The target is a DUF7352 domain-containing protein, possibly just one domain of it.

Target sequence: MAKMVFRESIRVEPTPQAVLIGQARILHMAQGRTNKSRIDIWFEVDAEERTLEEAARYVFAVPTGSRIADDYVYLGTVVMDDDLVWHIYMEGELASVEQLHPR

Starting nanobody, numbered sequentially along the chain: QVQLVESGGGLVQAGGSLRLSCTASGRTSDLDLVAWFRQAPGKERDRVSAIKWSGGLTWYHDSVKGRFTISRDNAKNTVYLQMNSLKPEDTAVYYCAAARYSSLLGESEYDYWGQGTQVTVSS

Computed backbone of the complex, before any changes:
Amino acid sequence: MAKMVFRESIRVEPTPQAVLIGQARILHMAQGRTNKSRIDIWFEVDAEERTLEEAARYVFAVPTGSRIADDYVYLGTVVMDDDLVWHIYMEGELASVEQLHPR
Amino acid sequence: QVQLVESGGGLVQAGGSLRLSCTASGRTSDLDLVAWFRQAPGKERDRVSAIKWSGGLTWYHDSVKGRFTISRDNAKNTVYLQMNSLKPEDTAVYYCAAARYSSLLGESEYDYWGQGTQVTVSS
Repeated sequence: MAKMVFRESIRVEPTPQAVLIGQARILHMAQGRTNKSRIDIWFEVDAEERTLEEAARYVFAVPTGSRIADDYVYLGTVVMDDDLVWHIYMEGELASVEQLHPR
Repeated sequence: QVQLVESGGGLVQAGGSLRLSCTASGRTSDLDLVAWFRQAPGKERDRVSAIKWSGGLTWYHDSVKGRFTISRDNAKNTVYLQMNSLKPEDTAVYYCAAARYSSLLGESEYDYWGQGTQVTVSS
């Protein structure tokens, strides 16, 4: 079964950010190539079923030493070209778009 | 800057079809996502469908799944919303919106907006 890879982009900040990837498999993260102030997140979808649920994952970028709630899921670590290091986590729960609030 | 122009709205009987177009001009290489929103009188503006600017990845509101199809013509910088099996509750002003970064849930995350096009579905 064929796959396709798409990209989302988040700000480098500890404030939760909603990413509309539903249950898609997250592959990798790196400093944004087009916008170096952001972090890109690659995720994988079925090449023949390219419609995703309107459900969000909340994603955070925190520096080393930050306290992390036990129920957050580690996604990866990104070293930016200014040598700062950010650790990316997400909440385990999905939220429908209609129920989301700014955080 | 990017400008968005919608067209294709109008009056149609229930069960009918319309195709909306949203043509982008300007610095379109910065865009990541295009979406259609709609706003009925007295209601909040809701996202109907979205498509990745560079790919075919799509999203649909549950109320339109199976009836509406979003697509993009790369050569024309145009996004389409094919609306089939229209119902009176689909009556609204439809807006095209575009975002530079696709971490987007509400209106505040979209950078550019069209003027809107009226769709009226009669019983």

All structures and effects on binding described here come from computer modelling, and none has been measured.

The first candidate, G56->S/L57->I/S103->Y, is computed to be strongly unfavorable, and the model cannot place it reliably on the target. In the starting nanobody, L57 of CDR2 nestles among target F6, F43, V45, R50 and L52, its neighbor G56 grazes target R50, and S103 of CDR3 hydrogen bonds to the backbone of target A18. Isoleucine branches closer to the backbone than leucine and may fit that largely hydrophobic patch poorly, but any of the three changes could be responsible.

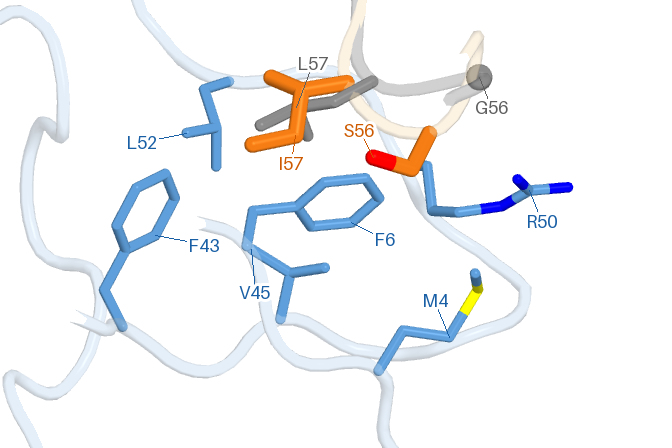
L57->I and G56->S laid onto the earlier pose near target F6, F43, V45, R50 and L52, with old side chains gray, new ones orange and target residues blue. Each close-up shows one of several predicted models, with close polar atoms joined by dashes; the discussion ignores those that don't recur across predictions.

Next comes K52->D in CDR2, which the calculation heavily disfavors, leaving no dependable complex. The lysine lies against target F6, hydrogen bonds to the backbone of target R7 and forms a salt bridge with target E8. Aspartate is much shorter and brings a negative charge toward E8, so it probably forfeits all three interactions.

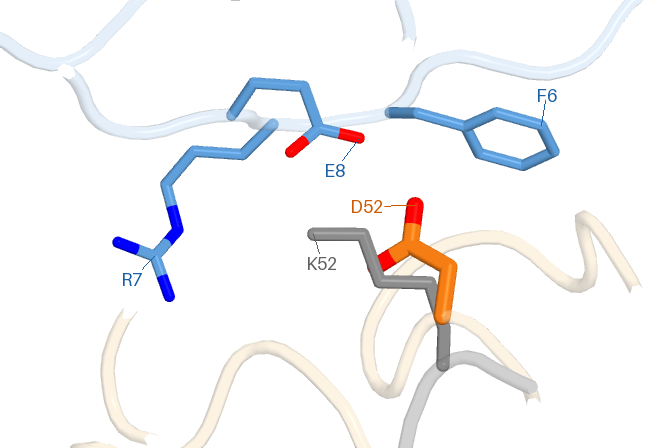
K52->D beside target F6, R7 and E8.

Y101->L/L105->G/S108->G, all in CDR3, is also computed to be very unfavorable, with its placement uncertain. In the parent sequence, Y101 rests on target N35 and R38, L105 covers target A18 and L20, and S108 has no lasting contact. Removing packing surface while adding two flexible glycines could loosen the whole loop.

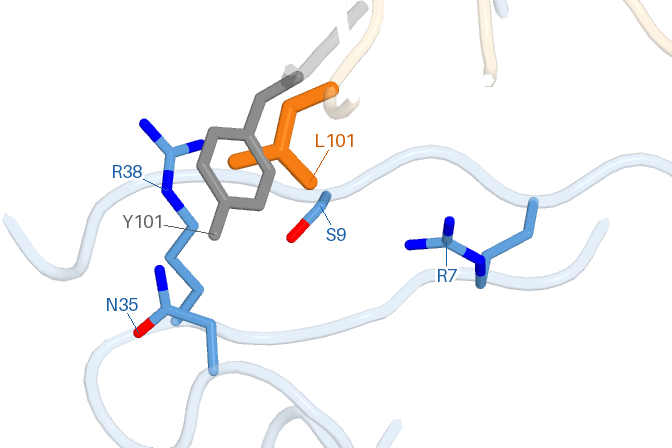
Y101->L with target R7, S9, N35 and R38.

L105->V on its own is favored by the calculation and becomes the parent sequence. Valine keeps the hydrophobic contacts that leucine makes with target A18 and L20, and binder S102 now settles against target E8. The smaller side chain may let CDR3 sit a little differently without giving up its packing.

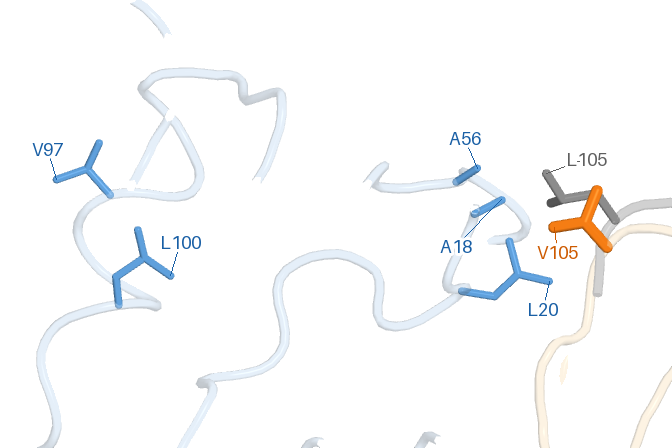
L105->V among target A18, L20, A56, V97 and L100.

With S54->T/G55->S in CDR2, the computed effect is strongly unfavorable and no trustworthy pose emerges. Binder S54 only brushes target F6, while the backbone of G55 hydrogen bonds to target R50. Glycine can adopt backbone angles that are costly for other residues, so serine may disturb this turn, although the threonine could also contribute.

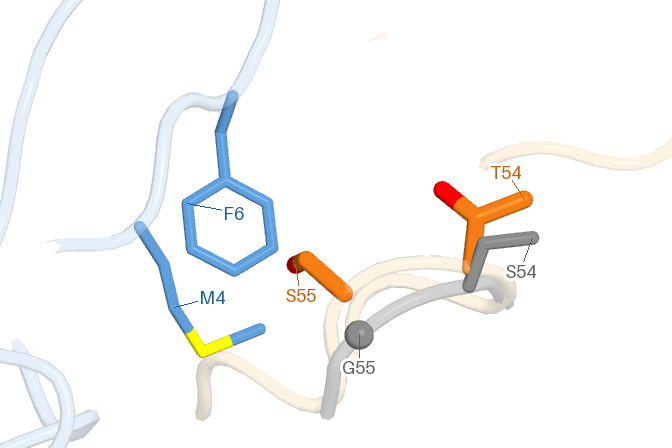
G55->S and S54->T laid onto the earlier pose near target M4 and F6.

The calculation sharply disfavors the single change T58->N and yields no convincing complex. In the parent sequence, this CDR2 threonine pairs its backbone with those of target R50 and L52, and makes further hydrogen bonds to target T51 and the R50 backbone. Asparagine could in principle do the same, so the contacts do not explain the loss.

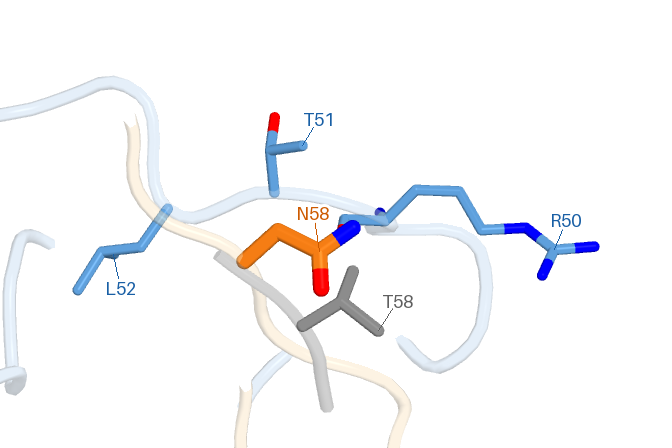
T58->N alongside target R50, T51 and L52.

D32->Y/S102->N/V105->L is computed to be highly unfavorable, and its binding mode is unresolved. D32 in CDR1 forms a salt bridge with target R7 in the parent sequence, S102 lies against target E8, and V105 contacts target A18 and L20. Tyrosine cannot supply that salt bridge, which is one plausible cost, and the return to leucine also undoes the earlier favorable change.

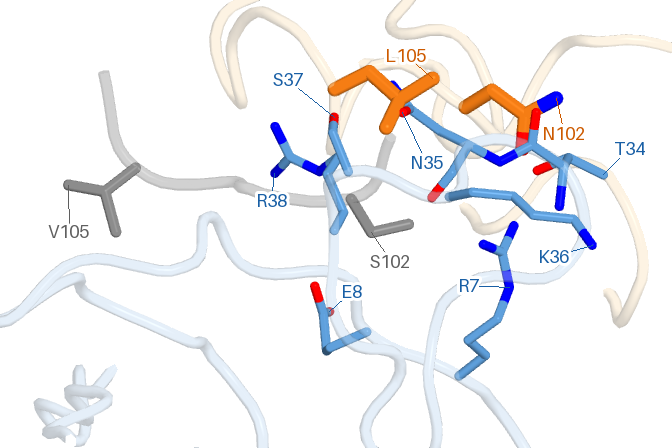
V105->L and S102->N laid onto the earlier pose, with target R7, E8 and T34 through R38.

The pair L31->I/L104->S is computed to be favorable, and both changes are carried forward. Position 31 in CDR1 has no persistent contact with either side chain. In CDR3, L104 packs against target E8 and L20, whereas serine only skims L20. Binder S103 gains a backbone hydrogen bond to target E8, while S102 loses its packing on E8 and V105 its packing on target L20. A smaller residue at 104 may let the loop backbone approach the target strand carrying E8, but the two changes are not tested separately.

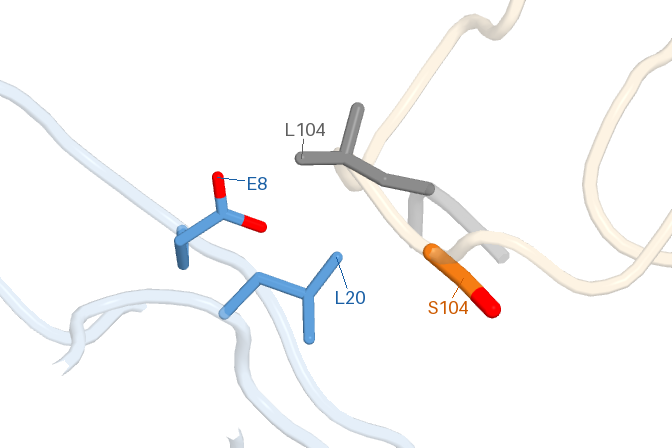
L104->S next to target E8 and L20.

S54->F/S104->V is strongly disfavored, and the calculation finds no reliable way to dock it. Both serines make only glancing contacts, S54 with target F6 and S104 with target L20. Larger hydrophobic groups might be expected to fill out those contacts, but here one or both may crowd the interface or reshape a loop.

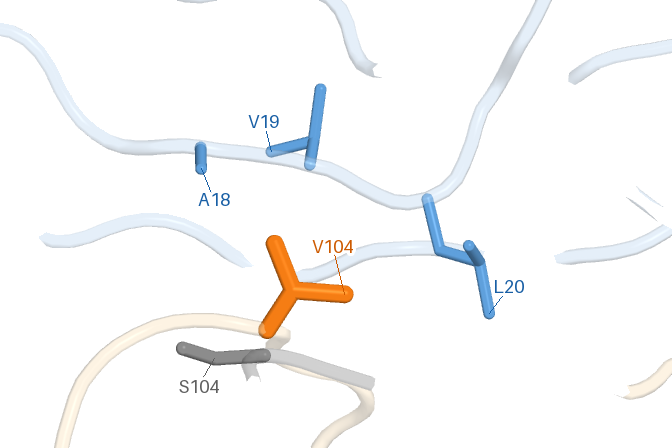
S104->V near target A18, V19 and L20.

For D32->S/G55->S/S102->D, the computed result is very unfavorable, again without a settled pose. The candidate removes the aspartate that pairs with target R7 and replaces the glycine whose backbone bonds to target R50. It also puts a negative charge at 102, where serine lightly touches target E8 and S9. Repulsion from E8 is therefore one of several possible causes.

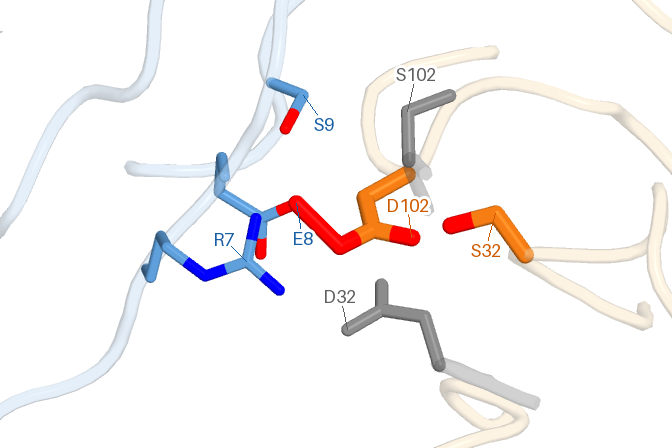
S102->D and D32->S with target R7, E8 and S9.

G55->S/R100->L is heavily disfavored by the calculation, which leaves its position on the target in doubt. R100 in CDR3 has only a marginal contact with target R7, whereas G55 supplies the backbone hydrogen bond to target R50. Every candidate so far with serine at 55 has fared badly, which casts suspicion on that change, though it always comes with others.

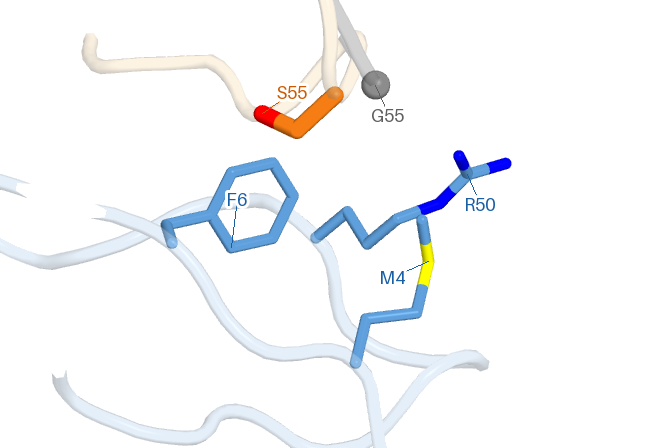
G55->S laid onto the earlier pose near target M4, F6 and R50.

S54->L/G55->W is computed to be strongly unfavorable, and the nanobody adopts a different pose. Leucine at 54 grazes target F6 much as serine does. Tryptophan at 55 packs against target F6, I21, F43, V45 and A55, but the backbone bond to target R50 is gone. The ring seems to reach this hydrophobic surface at the expense of the original arrangement, so more contact at one position need not mean a better interface.

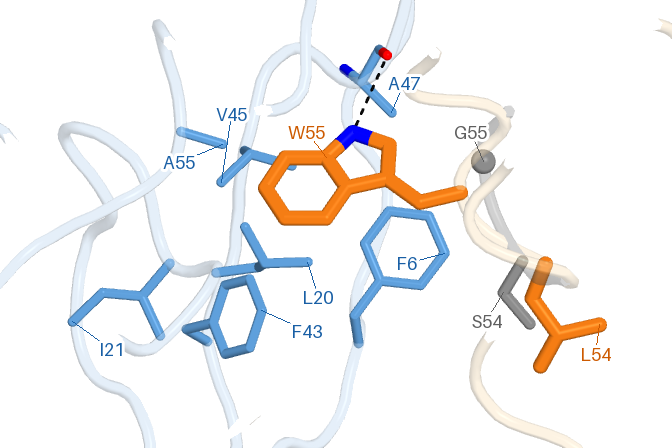
G55->W and S54->L, with the old binder laid onto the new pose, among target F6, L20, I21, F43, V45, A47 and A55.

The calculation favors S54->I/T58->N/V105->L, which becomes the parent sequence. I54 still has just a light contact with target F6. N58 keeps the threonine's hydrogen bonds with target R50, T51 and L52 and adds packing against T51. By now V105 packs only on target V97, and leucine reaches both V97 and target L20. Binder E109 in CDR3 also gains a salt bridge with target R38.

No single change can take the credit. T58->N is strongly disfavored alone in an earlier parent sequence, and valine is earlier favored over leucine at 105, so the value of these residues appears to depend on the sequence around them.

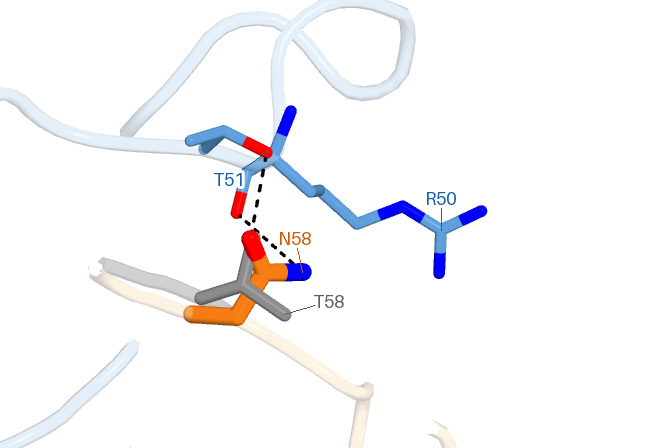
T58->N beside target R50 and T51.

D32->P/E109->Y is computed to be highly unfavorable and gives no credible pose. Binder D32 pairs with target R7, despite lying near the like charge of target E8, and binder E109 forms salt bridges with target R11 and R38. Losing both acids probably leaves these arginines without their partners, and proline may also distort CDR1.

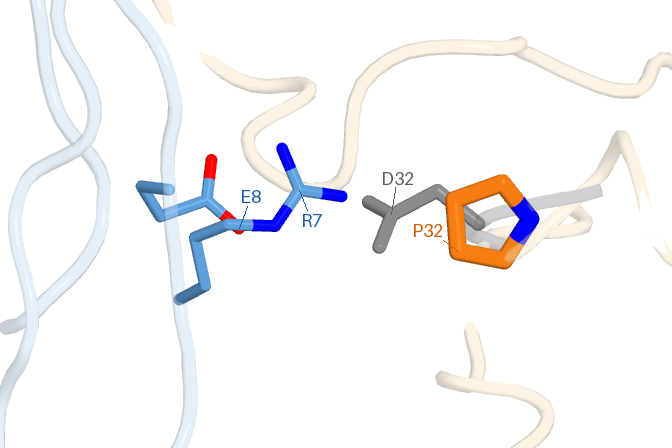
D32->P laid onto the earlier pose near target R7 and E8.

G55->V, made alone, is sharply disfavored, and the model cannot settle on a complex. This isolates the position whose backbone bonds to target R50. Together with the serine and tryptophan candidates, it suggests that the turn needs glycine's conformational freedom or its lack of a side chain.

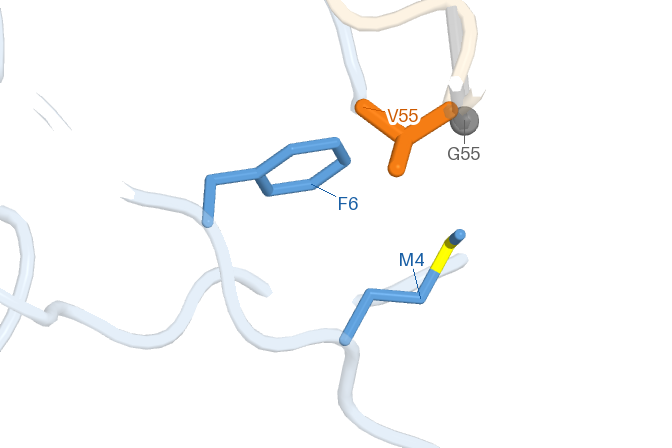
G55->V laid onto the earlier pose near target M4 and F6.

The computed effect of L105->Y is strongly unfavorable. Tyrosine retains leucine's packing on target L20 and V97 and adds target A18, while binder K52 regains contact with target F6 and binder S102 hydrogen bonds to target E8. These gains do not account for the outcome. The site may simply suit an aliphatic group better than a large ring with a polar tip.

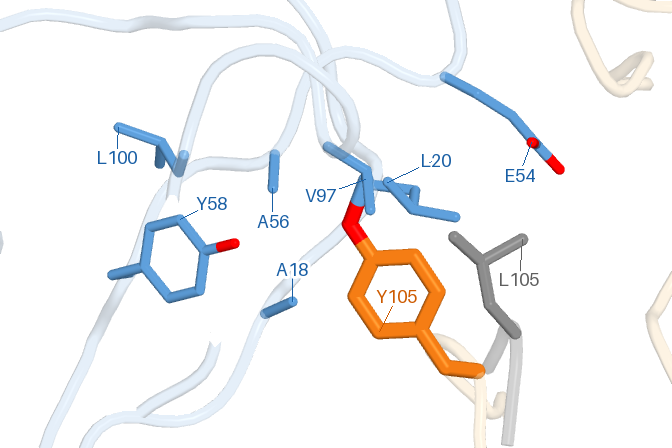
L105->Y among target A18, L20, E54, A56, Y58, V97 and L100.

S103->D is likewise strongly disfavored by the calculation. The serine's backbone hydrogen bond to target E8 disappears, the aspartate only brushes target A18, and binder W59 in CDR2 loses its packing on target L20. A negative charge near E8 may push CDR3 away, with effects that spread to the neighboring loop.

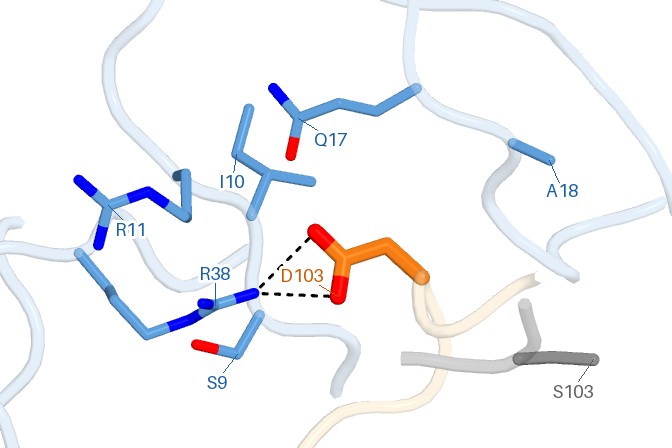
S103->D, with the old binder laid onto the new pose, near target S9, I10, R11, Q17, A18 and R38.

The best design overall carries L31->I/S54->I/T58->N/L104->S relative to the start, with position 105 back at leucine. The calculation favors it by a large margin over the starting nanobody and models its interface with confidence.

Final sequence: QVQLVESGGGLVQAGGSLRLSCTASGRTSDIDLVAWFRQAPGKERDRVSAIKWIGGLNWYHDSVKGRFTISRDNAKNTVYLQMNSLKPEDTAVYYCAAARYSSSLGESEYDYWGQGTQVTVSS

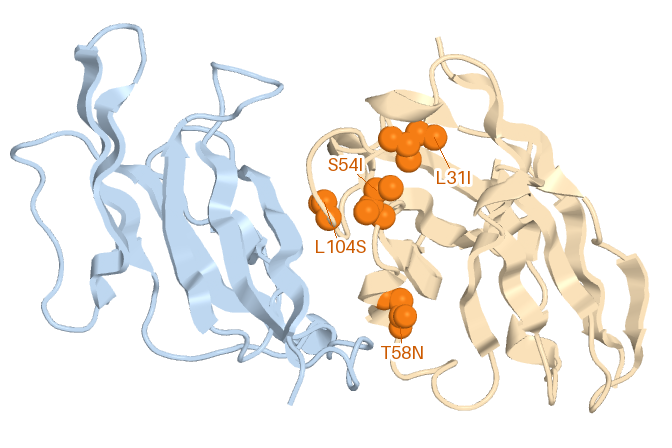
The final complex, with the target pale blue, the binder pale orange and side chains that differ from the start as orange spheres.

For this target, the predictions favor a CDR2 with a long, positive K52 reaching target R7 and E8, glycine at 55, and leucine at 57 against target F6, F43 and V45. Position 58 pairs its backbone with target R50 and L52, with asparagine favored only in combination. Binder W59 covers target L20 and L52, and in the framework Y60 rests on target T51 and R47 pairs with target E54, although these three are never varied.

In CDR3, the favored arrangement has Y101 on target N35 and R38, serines at 103 and 104, and leucine or valine at 105, depending on context. Acidic residues at binder 32 and 109 complement target R7, R11 and R38. The predictions argue against removing those acids, placing new negative charge near target E8, adding a side chain at 55 or putting tyrosine at 105.